The binder covered a surface built largely from the strands of a bacterial Pleckstrin homology domain-containing protein from Bacillaceae, together with adjoining loops and a short helical stretch. Aromatic and aliphatic side chains lay there among histidines, glutamines and acidic residues.

Target sequence: MLSDHSIGYIEVKREIDFYYQMQHIEMQFELQLNLGGITSARHQFDLEHVIDVSHKPFSFGGGILYLHTNQGVFPYNIQVDPTYFIHAFKSLKSKK

Starting antibody Fv: VH: QVQLVQSGAEVKKPGSSVKVSCKASGYDFTLSYMNWVRQAPGQGLEYLGIIFIYSDSANYNEKFKGRVTITADKSTSTAYMELSSLRSEDTAVYYCARTYFDPYGPLNLEFVWGQGTMVTVSS VL: DVVMTQSPLSLPVTLGQPASISCRSSQSLLDEFGNTFLYWFQQRPGQSPRRLIYQASNRASGVPDRFSGSGSGTDFTLKISRVEAEDVGVYYCMQTYKLLITFGQGTKLEIK

Structure prediction before any mutation:
């Protein structure tokens, strides 16, 4: 609980269905944060390699969460307020 | 099309400063890093530093810390690198380079390079 | 800082023959999740660098299959199976394990 911090994000996947129509499928994933780092569905980052976590809010809530890493900026489409997650990240970075 | 257009060549005296600009177009300027790399004539690539455009936060190669300043102007989509206390060994082509990744792909840092800016330091 | 060391620094090669370039890092570029933060770039005369290989062994999009990368930890190799005239240029290994990038010295590939 206290050692596991997570935030949900979505990806939209385009697929051609049985009727040859383009579909937009919304998939749910999580970012997991601990002393070892941040893990997404696609990528894993040592905590040392995550320099900052920032948020671009949308007017209806959520927004884009950005991981600023040694490999670049990784965007995550979030549907909830990330304040707790960002605070947890900064707290863990200060302990290392 | 993604483009990075740098300011023109400069000739400088030792002890002065140079400020190179890098105008970006064709993408969301705030969603990428901007890197600065130089290459002295006949020499290899040397990394100067990076700016996180969204947060306006820069990190520098320790060799240049104290002499290099990297900034960005979000309203004009332009990044800047300023090198002070110039020496003859600072004669080089200075490149800006945008980095990004495909969020649906593997960890694969992509680069788009500016055309380079020749800075010549001579007395 | 991570020191990247290439050999050879000059590589004359006959058209159609293979070429091999070594790169060694002063520390491991492998994280605990299996990512290897090693890239190979090509810089043709008068051009900006072009990415060839990412994550030590994966060809970037549009790179011919005659280019391959291998290695792990601290020792890496770029191979060209059959050198063509357009392959002339300088080849760099580059690490991104640290936020602040470092490059190898470069290997100048020339046609004999």
């Amino acid at each position: 609980m206290l050692s596991d911090h997570s935030i949900g994000y979505i990806e939209v996947k385009r697929e051609i269905d049985f009727y040859y129509q383009m579909q937009h499928i919304e998939m749910q994933f999580e970012l997991q944060l601990n002393l070892g780092g941040i893990t997404s569905a696609r990528h894993q980052f040592d905590l040392e390699h995550v320099i900052d976590v920032s948020h671009k809010p949308f007017s209806f809530g959520g927004g884009i969460l950005y991981l600023h890493t040694n490999q670049g900026v990784f965007p995550y489409n979030i549907q909830v307020d990330p304040t707790y997650f960002i605070h947890a990240f900064k707290s863990l970075k200060s302990k290392k | 099309q993604v483009q990075l257009v740098q300011s023109g060549a400069e000739v400088k005296k030792p002890g002065s400063s140079v400020k190179v600009s890098c105008k970006a177009s064709g993408y969301d300027f705030t969603l990428s890093y901007m890197n600065w790399v130089r290459q002295a004539p006949g020499q290899g690539l040397e990394y100067l530093g990076i700016i996180f455009i969204y947060s306006d936060s820069a990190n520098y190669n320790e060799k240049f810390k104290g002499r290099v300043t990297i900034t960005a102007d979000k309203s004009t989509s332009t990044a800047y690198m300023e090198l002070s206390s110039l020496r003859s060994e600072d004669t080089a082509v200075y490149y800006c380079a945008r980095t990004y990744f495909d969020p649906y792909g593997p960890l694969n840092l992509e680069f788009v390079w500016g055309q380079g800016t020749m800075v010549t330091v001579s007395s | 800082d991570v020191v990247m060391t290439q050999s050879p620094l000059s590589l004359p090669v006959t058209l159609g023959q293979p070429a091999s370039i070594s790169c060694r890092s002063s520390q491991s570029l492998l994280d605990e999740f299996g990512n290897t933060f090693l890239y190979w770039f090509q810089q043709r005369p008068g051009q900006s660098p072009r990415r060839l290989i990412y994550q030590a062994s994966n060809r970037a999009s549009g790179v011919p299959d005659r280019f391959s990368g291998s290695g792990s930890g601290t020792d890496f190799t770029l191979k060209i199976s059959r050198v063509e005239a357009e392959d002339v240029g300088v080849y760099y290994c580059m690490q991104t394990y640290k936020l602040l990038i470092t490059f190898g010295q470069g290997t100048k590939l020339e046609i004999k």

All structures and binding outcomes described here came from computation, not from experiment. Numbering runs sequentially along each chain, with no antibody scheme applied. Binder residues are labelled heavy or light, and unlabelled residues belong to the target. Each mutant was compared with the parent, the best design up to that point.

## Heavy Y54L/light K98H

Heavy Tyr54 in CDR-H2 rested against the target's Ser54 and His68, while light Lys98 in CDR-L3 formed a salt bridge with Glu48. Once Y54L/K98H was in place, the binder was predicted to hold the target more loosely, and the parent was kept. The mutant could not be placed reliably on the target, so its contacts offered no explanation.

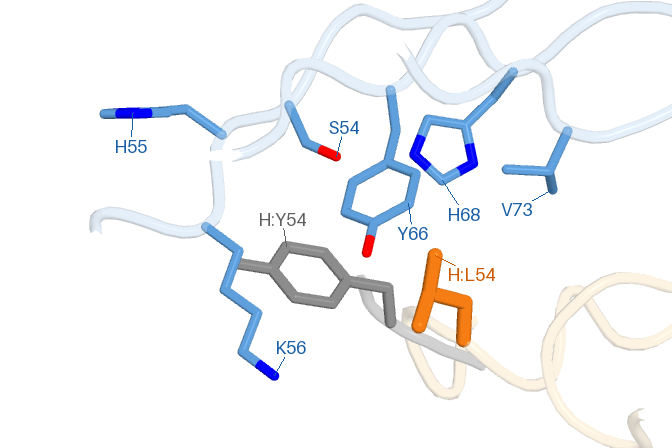
Heavy Y54L near Ser54, Tyr66 and His68, with the old side chain gray, the new one orange and target residues blue. Each close-up shows one of several predicted models, with close polar atoms joined by dashes; a bond that most other predictions lack is treated as absent in the text.

## Light F33T/Y97T

Light Phe33 in CDR-L1 lay along Gln44, Phe45 and Asp46. Light Tyr97 in CDR-L3 touched His49 and hydrogen-bonded through its backbone to His49 and Asn70. With F33T/Y97T introduced, predicted affinity fell, and the parent stood. No dependable model of the complex emerged, leaving the loss of aromatic surface only a possible cause.

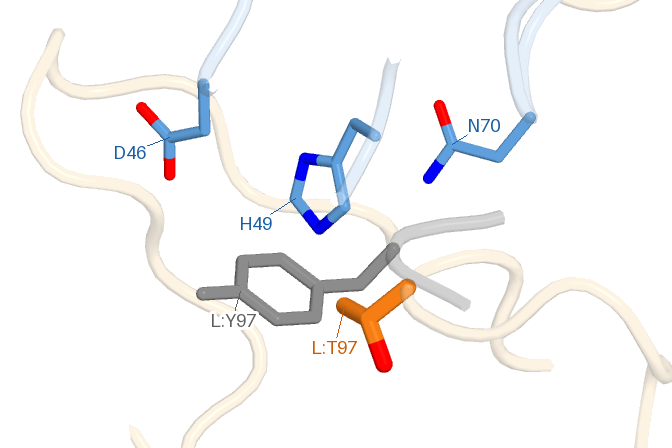
Light Y97T beside Asp46, His49 and Asn70.

## Heavy S55I

Heavy Ser55 in CDR-H2 had no lasting contact with the target. The prediction for S55I was a large improvement, and this mutant became the parent. The isoleucine settled against His68, while heavy Tyr104 lost its contact with Glu11. The larger, nonpolar side chain probably covered a part of the target's strand that serine had left exposed.

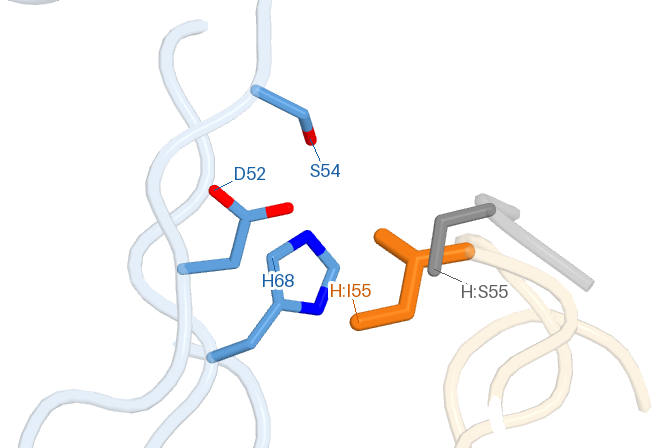
Heavy S55I beside the target's Asp52, Ser54 and His68.

## Light F33Y

This change added a hydroxyl to light Phe33, the ring lying over Gln44, Phe45 and Asp46. In the presence of F33Y, modelled binding appeared diminished, and the change was dropped. Tyrosine touched the same residues, so the contacts did not explain the decline. A polar group at the ring's tip may have been awkward to accommodate.

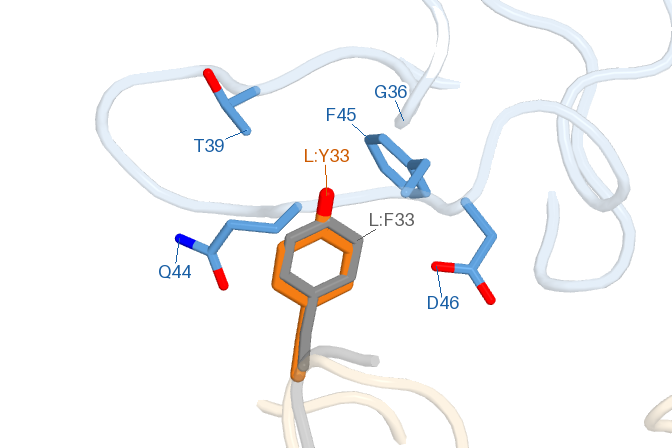
Light F33Y beside Gln44, Phe45 and Asp46.

## Heavy L109H/light E32S

Heavy Leu109 in CDR-H3 touched Gln71, and light Glu32 in CDR-L1 held its negative charge near Asp46. L109H/E32S rendered the binder more potent in the prediction, and both changes were carried forward.

The histidine still met Gln71, while the serine hydrogen-bonded to Asp46 through its backbone and side chain. Light Phe33 traded contact with Asp46 for Thr39. Replacing charge repulsion with hydrogen bonding was a plausible benefit, although the effects of the paired changes were not separated.

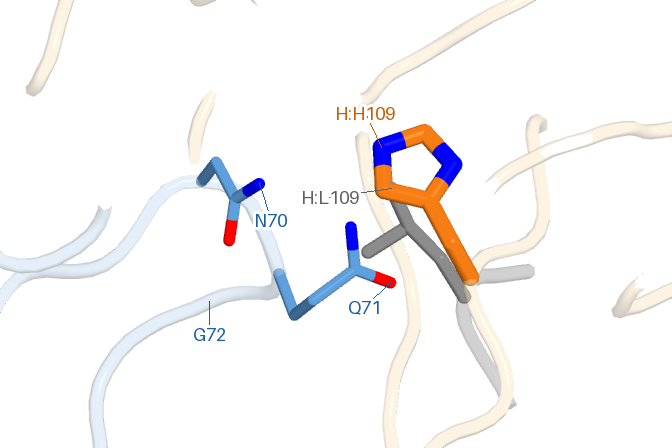
Heavy L109H beside Asn70, Gln71 and Gly72.

## Light S32V

Light Ser32, now hydrogen-bonded to Asp46, was exchanged for valine. Once S32V was made, the binder was expected to grip the target less tightly, so serine stayed. Valine only grazed Asp46, and the hydrogen bonds were gone. This single change suggested that the aspartate favored a small hydrogen-bond donor over a branched, nonpolar neighbor.

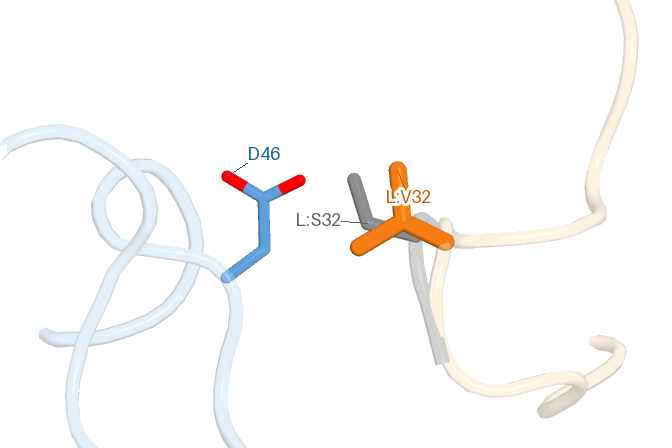
Light S32V beside Asp46.

## Light F33S/Y97H

Light Phe33 covered Thr39, Gln44 and Phe45, while light Tyr97 leaned on Glu48 and His49 and bonded to the latter through its backbone. With F33S/Y97H introduced, computed affinity held roughly steady, and the parent was retained. The serine scarcely reached Gln44, and the histidine kept only the backbone bond. The contacts did not explain why shedding so much packing cost so little.

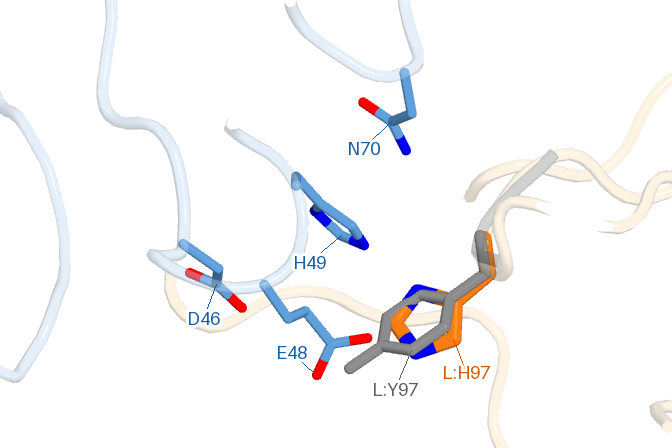
Light Y97H beside Glu48, His49 and Asn70.

## Light Y39K

Light Tyr39 in CDR-L1 had hydrogen-bonded to Gln71 in the starting design but made no stable contact in this parent. In the prediction, Y39K amounted to a neutral change, and it was not kept. Lysine also failed to engage the target, which may explain the indifference. Contacts gained elsewhere, including heavy Leu107 with Phe45 and light Leu99 with Asn70, brought no clear benefit.

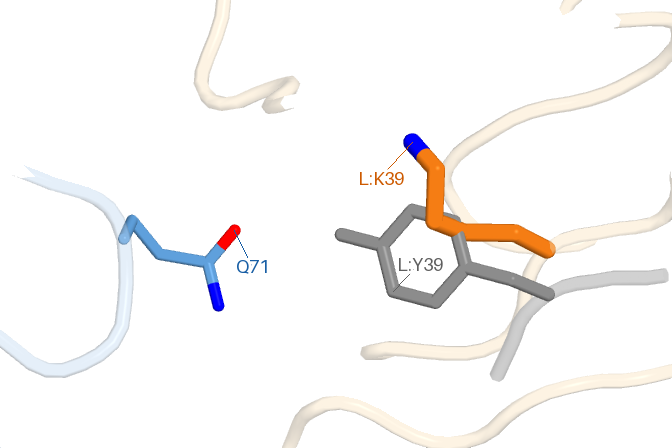
Light Y39K near Gln71.

## Light F33N/F37H

Within CDR-L1, light Phe33 lay on Thr39, Gln44 and Phe45, and light Phe37 on His49 and Gln71. In the presence of F33N/F37H, predicted binding appeared weaker, and the parent remained.

The asparagine touched His43 and Gln44 and bonded to the Gln44 backbone, while the histidine reached only Gln71. Light Ser32 also lost its backbone bond to Asp46. The new polar contact apparently did not make up for the loop's other losses.

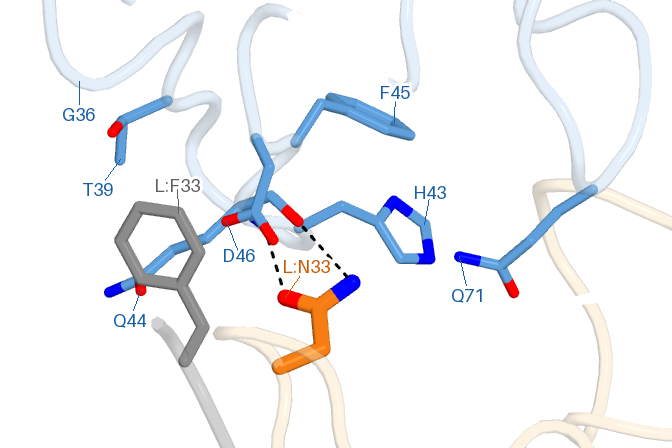
Light F33N beside Thr39, His43, Gln44 and Phe45.

## Heavy Y54F/light Y97R

Heavy Tyr54 now sat against Tyr66 and His68, and light Tyr97 against Glu48 and His49. Y54F/Y97R left the binder far less potent in the prediction and was discarded.

The phenylalanine kept the same partners. The arginine formed salt bridges with Asp46 and Glu48 and hydrogen-bonded to His49. These favorable-looking contacts did not account for the result. Stripping water from the charged groups may have cost more than pairing them returned, but neither change was tested alone.

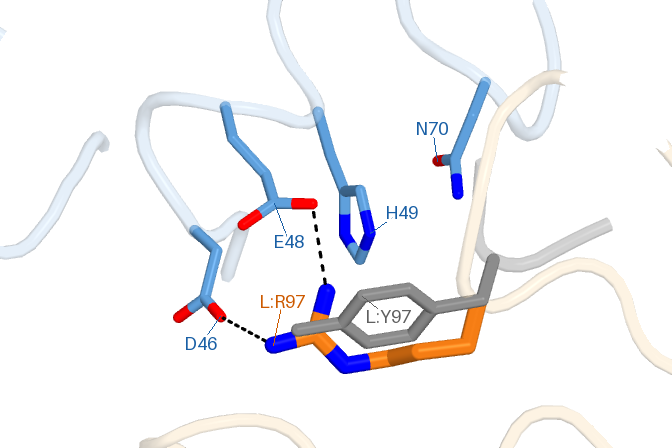
Light Y97R beside Asp46, Glu48 and His49.

## Heavy L31A/L107H

Heavy Leu31 in CDR-H1 touched Tyr66, and heavy Leu107 in CDR-H3 touched His43 and Phe74. Once L31A/L107H was installed, the binder was predicted to bind about as before, and the parent was unchanged.

Alanine still reached Tyr66, but the histidine found no regular partner, and heavy Tyr33 lost its hydrogen bonds. New packing by heavy Phe52 on His68 and Thr69, and by heavy Tyr54 on the target's Ser54, may have compensated.

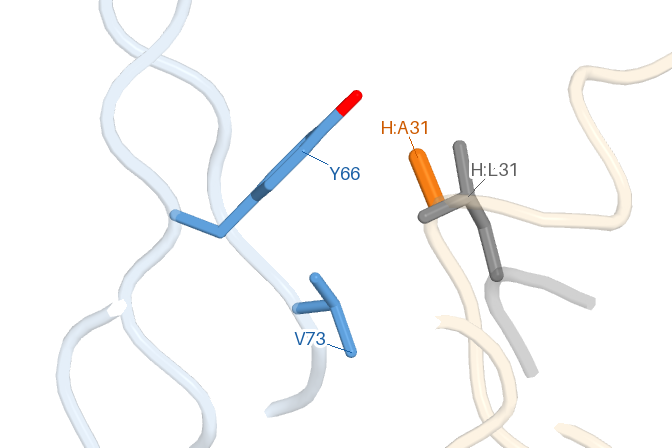
Heavy L31A beside Tyr66 and Val73.

## Heavy Y33T/light F37Y

Heavy Tyr33 in CDR-H1 hydrogen-bonded to the backbone of Thr69 and Gly72 and lay against Gly72 and Val73. Light Phe37 contacted His49 and Gln71. With Y33T/F37Y introduced, modelled affinity barely moved, and neither change was retained.

The threonine merely brushed Val73, while the new tyrosine preserved the phenylalanine's contacts. Heavy Phe52 again picked up His68 and Thr69, suggesting that CDR-H2 could offset losses in CDR-H1.

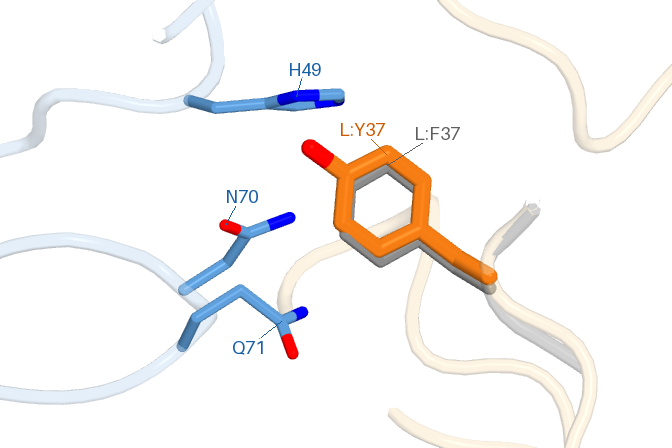
Light F37Y beside His49, Asn70 and Gln71.

## Light S32G/F33V

Light Ser32 bonded to Asp46, and neighboring light Phe33 spanned Thr39, Gln44 and Phe45. The computed verdict on S32G/F33V was a setback, so the parent stayed. Glycine made only faint contact with Gln44, valine met Gln44 alone, and light Phe37 lost His49. Missing hydrogen bonds, reduced coverage and a more flexible loop could each have contributed.

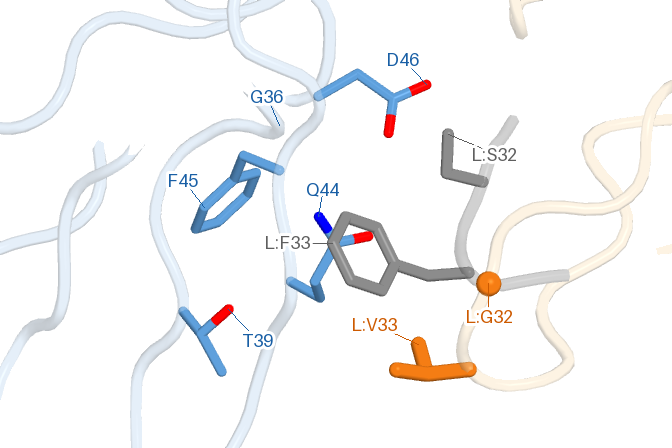
Light S32G/F33V beside Thr39, Gln44, Phe45 and Asp46.

## Heavy L31I/light F37Q

Heavy Leu31 rested on Tyr66, and light Phe37 on His49 and Gln71. In the presence of L31I/F37Q, predicted binding appeared greatly diminished, and the pair was set aside.

The isoleucine only skimmed Tyr66 and Val73. The glutamine touched and hydrogen-bonded to Gln71 but missed His49. Nearby, light Ser32 lost its backbone bond to Asp46 and gained a bond to Gln44, while light Phe33 exchanged Thr39 for His43. A shifted CDR-L1 was a possible cause, though the heavy change may have shared responsibility.

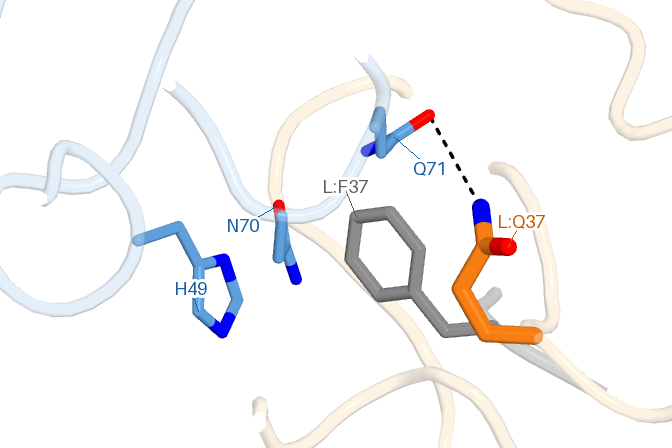
Light F37Q beside His49, Asn70 and Gln71.

## Heavy F52L/Y54L

In CDR-H2, heavy Phe52 touched Ile51, and heavy Tyr54 touched Tyr66 and His68. F52L/Y54L was predicted to make the binder more potent, and this mutant became the parent.

The leucines kept those partners, heavy Ile55 gained Asp52, and light Phe33 regained Asp46, although light Lys98 lost its salt bridge. The smaller side chains may have let the loop fit the strands more closely. Heavy Y54L had earlier been part of a losing pair, so its companion change or the parent evidently mattered.

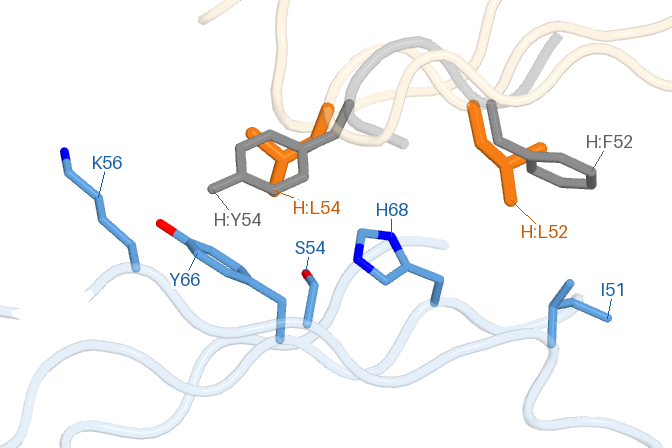
Heavy F52L/Y54L beside Ile51, Tyr66 and His68.

## The resulting design

The best design overall carried heavy F52L/Y54L/S55I/L109H and light E32S. Its interface was modelled with confidence, and it was predicted to bind far better than the start.

Final sequence: VH: QVQLVQSGAEVKKPGSSVKVSCKASGYDFTLSYMNWVRQAPGQGLEYLGIILILIDSANYNEKFKGRVTITADKSTSTAYMELSSLRSEDTAVYYCARTYFDPYGPLNHEFVWGQGTMVTVSS VL: DVVMTQSPLSLPVTLGQPASISCRSSQSLLDSFGNTFLYWFQQRPGQSPRRLIYQASNRASGVPDRFSGSGSGTDFTLKISRVEAEDVGVYYCMQTYKLLITFGQGTKLEIK

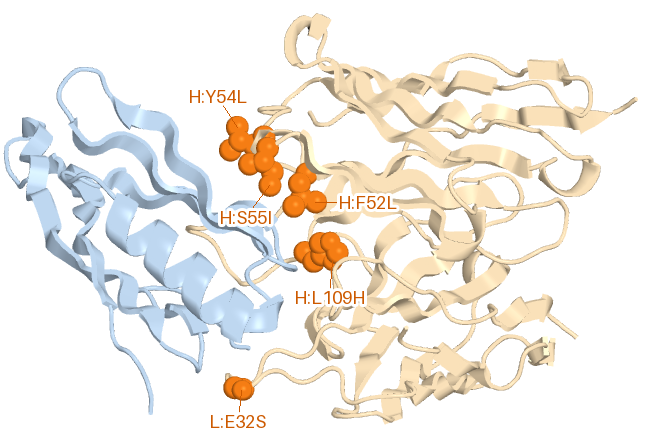
The final complex, with the target pale blue, the binder pale orange and side chains that differ from the start as orange spheres.

## What the target favored

The predictions favored aliphatic side chains at heavy 52, 54 and 55, over the patch formed by Ile51, Asp52, Tyr66 and His68. Heavy Ile55 had the clearest individual support. Across the interface, they favored a small hydrogen-bond donor at light 32 facing Asp46, phenylalanine at light 33 along Gln44 and Phe45, and phenylalanine or tyrosine at light 37 beside Gln71.

Heavy Phe101, heavy Pro103 and heavy Tyr104 together covered Gln71, Phe74, Pro75 and Arg42, but were never varied. Heavy Tyr33 and light Tyr97 supplied packing and hydrogen bonds, yet each was replaced in a pair with little predicted effect.

The predictions argued against valine at light 32 and tyrosine at light 33. Less firmly, since the changes came in pairs, they also disfavored an acid or glycine at light 32, histidine or glutamine at light 37, arginine or threonine at light 97, and most smaller residues at light 33. Overall they rewarded well-fitted nonpolar packing and a compatible partner for Asp46, while added salt bridges were no guarantee of better predicted binding.